Scientist: The starting design is a nanobody against the archaeal hydrogenase maturation factor HypA.

Target: MHGMPAAKEIVEAALASAEKAEEGQAVKSIEVEMGPDSRLDAEELELCFDVASQDTALEDTKLKITLKPGLVECLDCGKSEEKTMVDRIPICPACYSPNLKINGIGIVIKDIELK

Nanobody: QVQLQESGGGLVAAGGSLRLSCAASGNTRNFPGMGWYRQAPGKERELVASITIVGRTNYADSVKGRFTISRDNAKNTVYLAMASLKPEDTAVYYCAAGNPYRILSEFPGPSDFAYWGQGTQVTVSS

Backbone model:
Amino acid sequence: MHGMPAAKEIVEAALASAEKAEEGQAVKSIEVEMGPDSRLDAEELELCFDVASQDTALEDTKLKITLKPGLVECLDCGKSEEKTMVDRIPICPACYSPNLKINGIGIVIKDIELK
Amino acid sequence: QVQLQESGGGLVAAGGSLRLSCAASGNTRNFPGMGWYRQAPGKERELVASITIVGRTNYADSVKGRFTISRDNAKNTVYLAMASLKPEDTAVYYCAAGNPYRILSEFPGPSDFAYWGQGTQVTVSS
Repeated sequence: MHGMPAAKEIVEAALASAEKAEEGQAVKSIEVEMGPDSRLDAEELELCFDVASQDTALEDTKLKITLKPGLVECLDCGKSEEKTMVDRIPICPACYSPNLKINGIGIVIKDIELK
Repeated sequence: QVQLQESGGGLVAAGGSLRLSCAASGNTRNFPGMGWYRQAPGKERELVASITIVGRTNYADSVKGRFTISRDNAKNTVYLAMASLKPEDTAVYYCAAGNPYRILSEFPGPSDFAYWGQGTQVTVSS
């Protein structure tokens, strides 16, 4: 789904960090925070990162993902709940509406650590 | 230990130009986001400009078209080129580093910086 565009941008940011004047510095790890999203979970992002980082300087780079909560709000009944994960086809537990708004942080790079 | 050191402040006449620099030292991390804030007397500190490691920028409306933020990732240094300075630009300017880099977004995330410099005074005379 949207895992590959996100992974490619993470790779781009990490490679920008590695393309510095000081020779020999490699990216050790990348710390990201991830909110709930019905179209992408942490396992899929990790897989996409493994693919996107192939044949780059990042092949041995650790991607550290921390899940952060987001607010899931039913637009039909108004019930809301704080969650760190959502199903791919989420429904309101109170009224069974599929009309939900997921208010998460998306994917955020917190730190890029060089060796 | 990360240390940020600003330089380039001073007194300048209205319409003039200044270039601020901020060098980060200490560890080998390259911050996903760096930026400049300013604080005028009696006011709260406000964002001036921010820049991500891939070069995406954000500017306060009051400085768009007059200020330019840039960075040198190899030197872990961020710059603020200030042109067409006005007396209302008078403030202490603070370098900041460590703000989040939001993937697949036009805007940087909230400006919750982990590291701050000591500040450099910019005074614009009329």

How does it sit?

Colleague: Numbering sequentially along each chain, the binder's CDR3 residues Tyr101 and Ile103 pair backbones with target strand residues Ile109 and Ile107. CDR2 lies against the target helix from Glu9 to Ser17, and CDR1 reaches target Ser17 and Asp111. All structures and binding effects here are computed, not measured.

Scientist: What about N30D+Y101V?

Colleague: Asn30 hydrogen-bonds to target Ser17, while Tyr101 hydrogen-bonds to target Glu9 and rests against Ala13 and Ile109. Predicted affinity falls. The mutant cannot be placed reliably, so the cause is unclear.

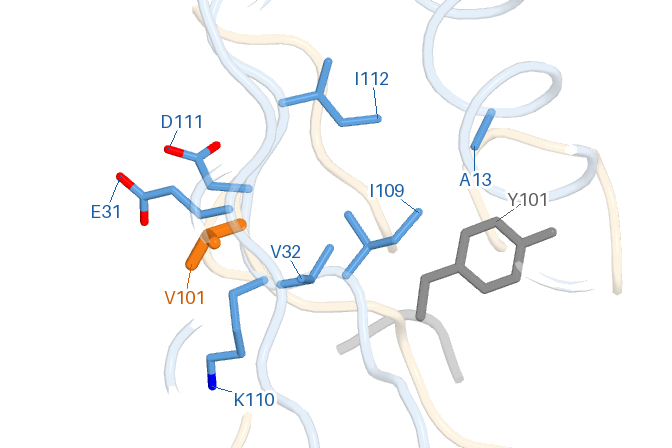
Y101V overlaid on the earlier pose, with the old side chain gray, the new orange, and target residues including Ala13 and Ile109 blue. Here and below, any dashes link polar atoms that lie close in one sampled model; the text follows the consensus of the predictions, so the two can differ.

Scientist: And V54F+Y101W, enlarging that ring?

Colleague: Val54 touches target Glu12 and Ala13. The pair is predicted to impair binding. Crowding is possible, but there is no dependable structure to show it.

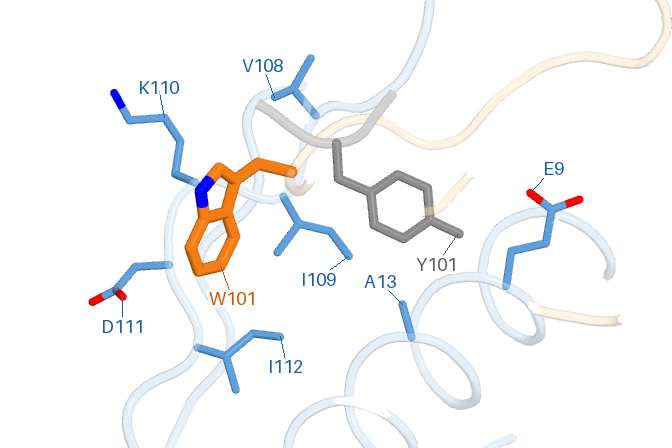
Y101W with target Glu9, Ala13 and Ile109.

Scientist: What does T28V+R56D do?

Colleague: Thr28 has no lasting contact, while Arg56 forms a salt bridge with target Glu9. Predicted binding is weaker. The pose is uncertain, though aspartate could repel that glutamate.

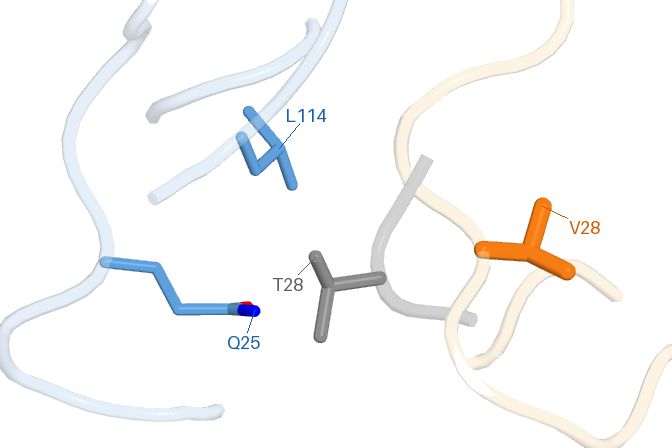
T28V overlaid on the earlier pose, with target Gln25 and Leu114.

Scientist: How about I103L?

Colleague: Ile103 nestles between the target's helix and strand, among Ala6, Glu9, Ile10, Ile107 and Ile109. Predicted affinity is essentially unchanged. A similar hydrophobic side chain may suffice, but its placement is unresolved, and isoleucine stays.

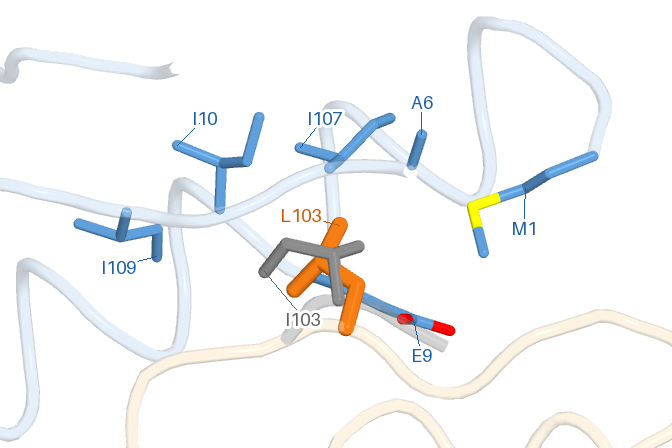
I103L with target Ala6, Ile10, Ile107 and Ile109.

Scientist: And Y101L+R102M?

Colleague: Tyr101's neighbor Arg102 lies against target Val108 and hydrogen-bonds to the backbone of Ile105. This mutant comes out behind in the prediction. Both replacements remove polar groups, which may matter, though no clear pose emerges.

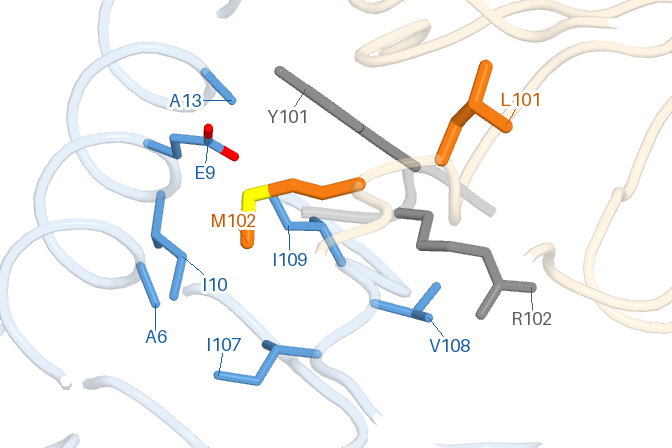
Y101L+R102M with target Glu9, Val108 and Ile109.

Scientist: What about Y101H+L104I?

Colleague: Leu104 touches target Pro5 and Ala6, and its backbone shares target Glu9 with Tyr101 as a hydrogen-bond partner. Predicted affinity falls. No trustworthy geometry explains why, and the starting design remains the reference, our best so far.

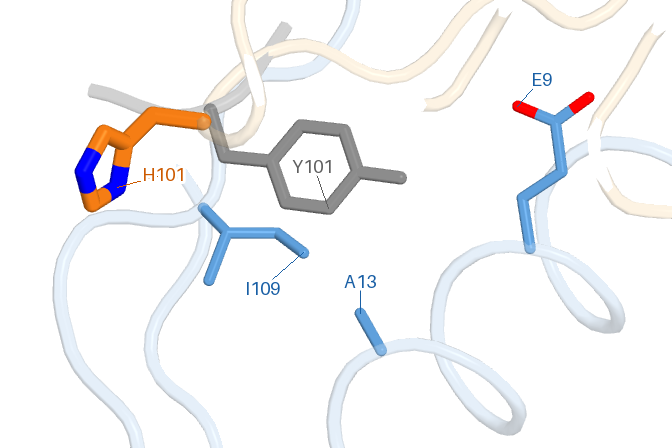
Y101H with target Glu9, Ala13 and Ile109.

Scientist: What happens with P32Y?

Colleague: Pro32 rests on target Ile109 and Asp111. Predicted binding is far stronger, making this the reference. Tyr32 lies against target Ile112 and hydrogen-bonds to its backbone, probably fastening CDR1 to the strand in a way proline, lacking a hydrogen-bond donor, cannot. Binder Arg56 also gains a salt bridge to target Glu12, although binder Arg71 approaches the like charge of target Lys20.

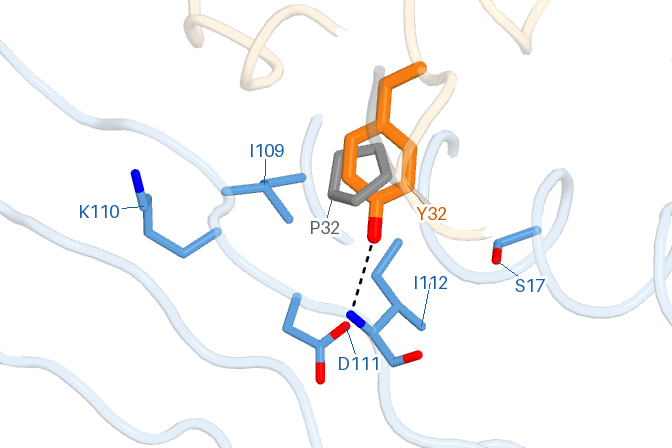
P32Y with target Ile109, Asp111 and Ile112.

Scientist: And N30R+P100S?

Colleague: Asn30 now only grazes target Lys110 and Asp111, and Pro100 touches target Val108. The pair is predicted to improve binding and is kept. Arg30 forms a salt bridge with target Asp111 and bonds to Lys110's backbone, while Ser100 contacts that lysine. Binder Arg71 and Asn73 lose their approaches to target Lys20. Better charge matching may help, but neither replacement can take sole credit.

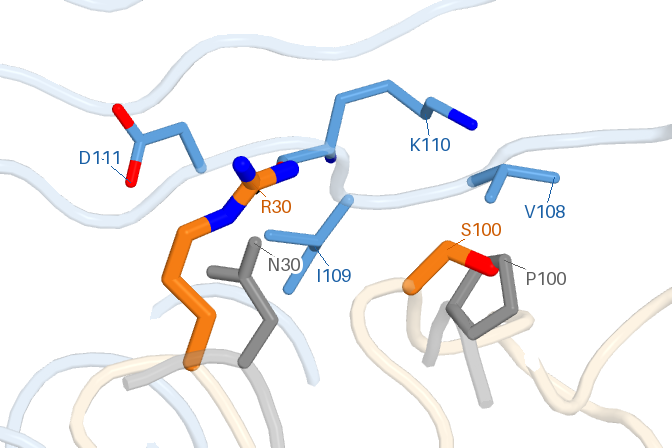
N30R+P100S with target Val108, Lys110 and Asp111.

Scientist: What about Y101I alone?

Colleague: Tyr101 still meets target Glu9, Ala13 and Ile109. Predicted affinity falls. Isoleucine keeps the strand pairing but loses both helix contacts, and binder Arg29 loses its salt bridge to target Asp111. This suggests position 101 should reach the helix too.

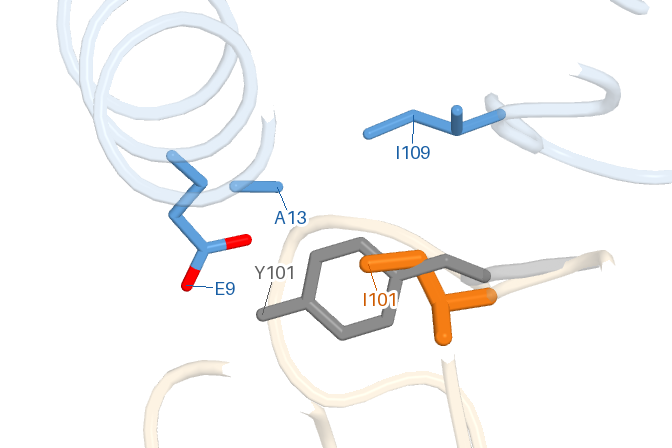
Y101I with target Glu9, Ala13 and Ile109.

Scientist: And R29S+Y101S?

Colleague: Besides that tyrosine, this replaces Arg29, which engages target Asp111 and the backbone of Ile112. Predicted binding is much weaker. Ser29 merely brushes target Ser17, and Ser101 keeps only its backbone pairing. Both serines seem too short to reach the former partners.

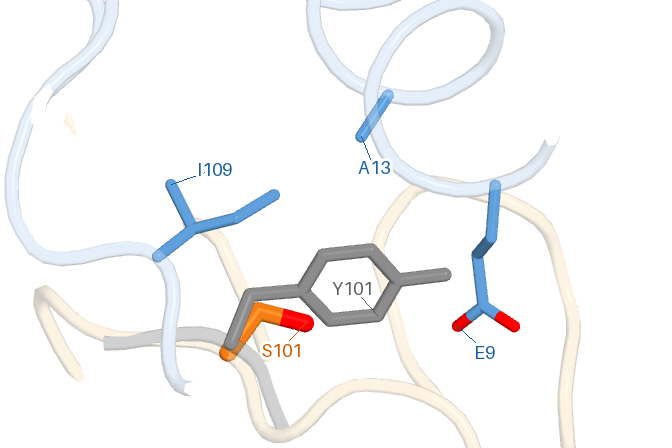
Y101S with target Glu9, Ala13 and Ile109.

Scientist: What if those same residues, facing target Asp111 and Glu9, undergo R29L+Y101V?

Colleague: That comes out far behind in the prediction. Its pose is unsettled, but neither hydrocarbon side chain could supply the polar bonds to those acids.

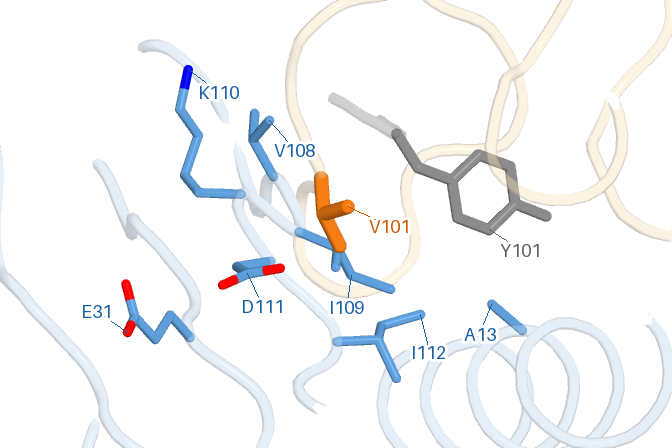
Y101V overlaid on the earlier pose, with target Ala13, Ile109 and Asp111.

Scientist: How does R30K+L104I fare?

Colleague: Arg30 holds target Lys110 and Asp111, and Leu104 meets target Pro5, Ala6 and Glu9. Predicted affinity falls sharply. Lys30 keeps the salt bridge but not the backbone bond, Ile104 has no stable contact, and binder Arg29 loses its bridge. Isoleucine's branching near the backbone may fit poorly at 104, though that is not isolated.

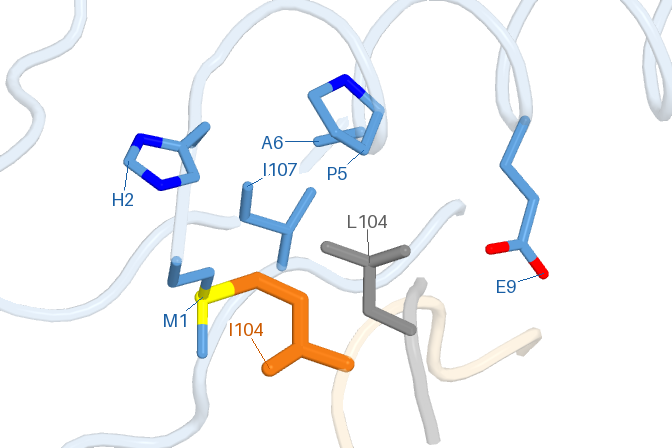
L104I with target Pro5, Ala6 and Glu9.

Scientist: And R30N, reverting the residue that holds target Lys110 and Asp111?

Colleague: Predicted binding is about the same, and the reference keeps arginine. Asn30 makes no persistent contact, so Arg30's bonds apparently add little overall. The earlier gain may owe more to P100S.

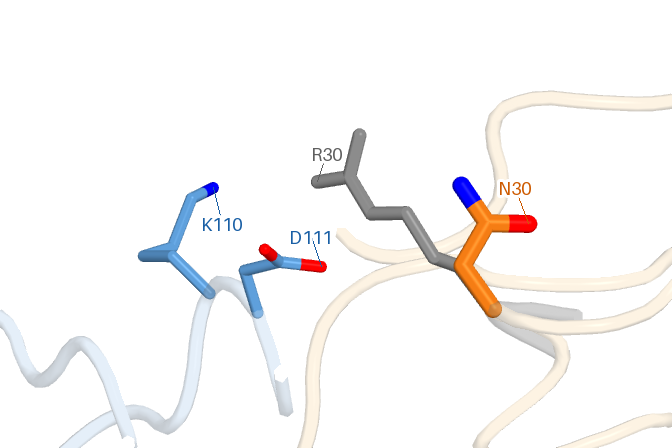
R30N with target Lys110 and Asp111.

Scientist: What about R56W+N99R?

Colleague: Arg56 pairs with target Glu9, while Asn99 skims target Ile109 and Lys110. These replacements are predicted to impair binding. Trp56 hardly reaches target Glu9 and Glu12, Arg99 stays marginal, and binder Arg29's bridge disappears. Lost charge pairing is a plausible cause.

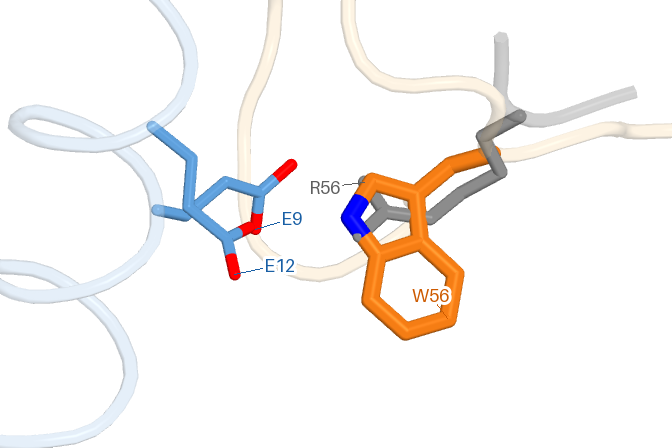
R56W with target Glu9 and Glu12.

Scientist: And S100F+L104Y?

Colleague: Ser100 touches target Lys110, and Leu104 sits on target Pro5 and Ala6. Predicted binding is weaker. Phe100 adds contact with target Val108, while Tyr104 meets target Ala6, Ile107 and the backbone of His2. Losing position 104's hold on target Pro5 and Glu9 may outweigh the additions.

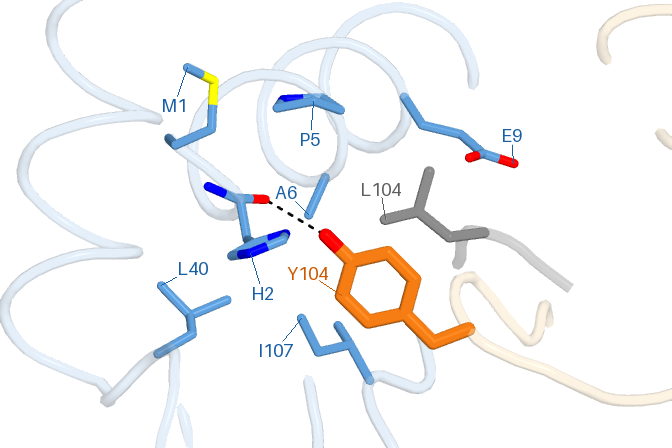
L104Y with target His2, Pro5, Ala6 and Ile107.

Scientist: What does F31I+Y101H do?

Colleague: Phe31 lightly touches target Lys20, and Tyr101 spans target Glu9, Ala13 and Ile109. Predicted affinity rises, and this becomes the reference. Ile31's backbone hydrogen-bonds to target Lys20, while His101 retains the bond to target Glu9 and the strand pairing. Binder Val54 and Leu104 gain contacts with target Glu9 and Met1, respectively. Histidine seems to preserve tyrosine's polar role, so its earlier setback may reflect L104I or the different background. Either replacement could drive this gain.

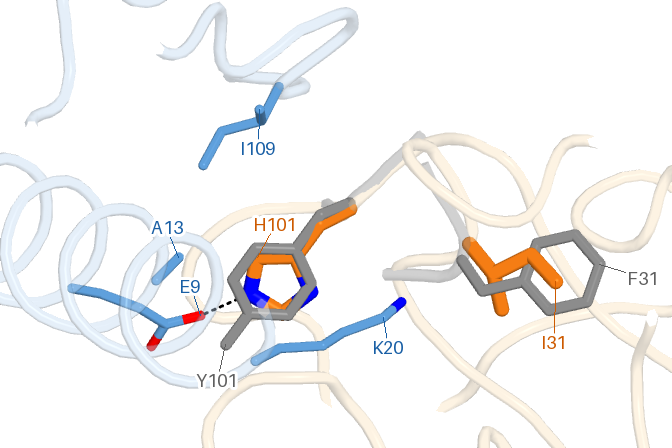
F31I+Y101H with target Glu9, Lys20 and Ile109.

Scientist: And Y32F+V54E?

Colleague: Tyr32 bonds to target Ile112's backbone, and Val54 lies against target Glu9, Glu12 and Ala13. The mutant comes out far behind in the prediction. Phe32 keeps the packing but loses the hydrogen bond, and Glu54 puts negative charge beside target Glu9. Either or both could be responsible.

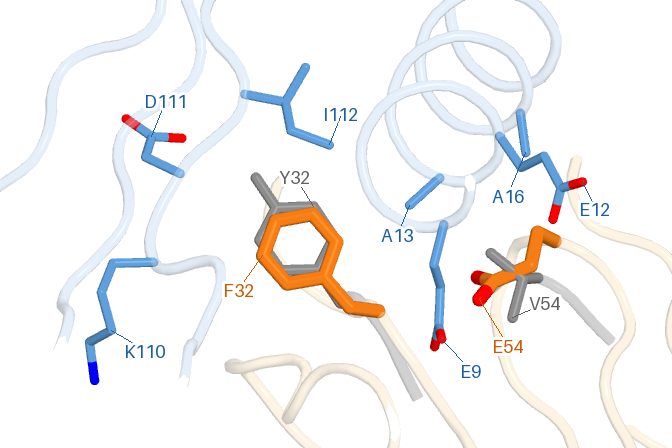
Y32F+V54E with target Glu9, Glu12, Asp111 and Ile112.

Scientist: How about R56G?

Colleague: Arg56 still pairs with target Glu9. Predicted affinity falls steeply. Gly56 makes no lasting contact, and although binder His101 gains packing against that glutamate, binder Arg29, Arg30 and Leu104 each lose an interaction. The salt bridge may therefore steady the wider interface.

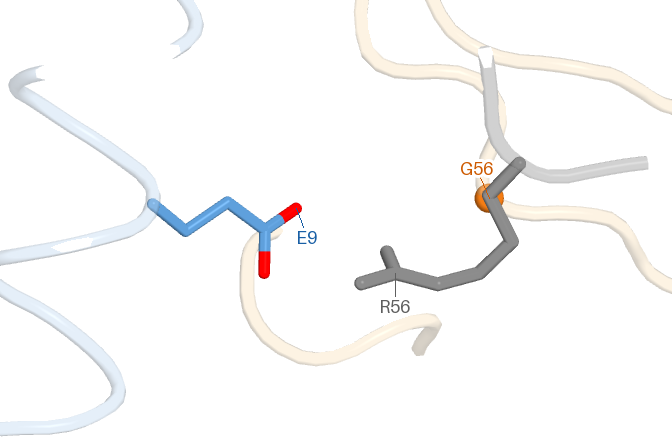
R56G with target Glu9.

Scientist: Which design is best overall?

Colleague: The one carrying N30R+F31I+Y101H together with P32Y+P100S. Its predicted binding is far stronger than the starting design's, and its interface is modelled with confidence.

Final sequence: QVQLQESGGGLVAAGGSLRLSCAASGNTRRIYGMGWYRQAPGKERELVASITIVGRTNYADSVKGRFTISRDNAKNTVYLAMASLKPEDTAVYYCAAGNSHRILSEFPGPSDFAYWGQGTQVTVSS

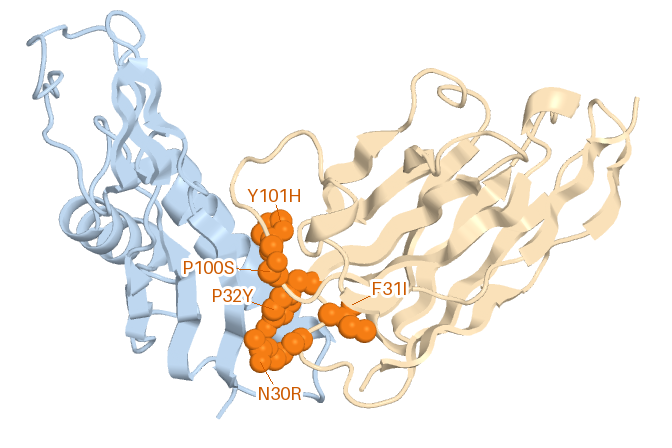
The final complex, with the target pale blue, the binder pale orange and side chains differing from the start as orange spheres.

Scientist: So what does this target want from a binder?

Colleague: The predictions favor gripping its strand and helix together. Along the strand, they favor backbone pairing from binder positions 101 and 103, plus tyrosine at 32 to reach the backbone of target Ile112. Position 103 suits a branched hydrophobic side chain, and 104 suits leucine against the start of the helix. Target Glu9 is best met by arginine at binder position 56 and a hydrogen-bonding ring, histidine or tyrosine, at 101. Binder Arg29 complements target Asp111, while arginine at 30 appears optional.

They argue against removing Arg56 or putting an aliphatic side chain at 101. Less certainly, because the evidence comes from paired replacements, they also disfavor an acid at 54, losing Tyr32's hydroxyl, and replacing Arg29 or Leu104.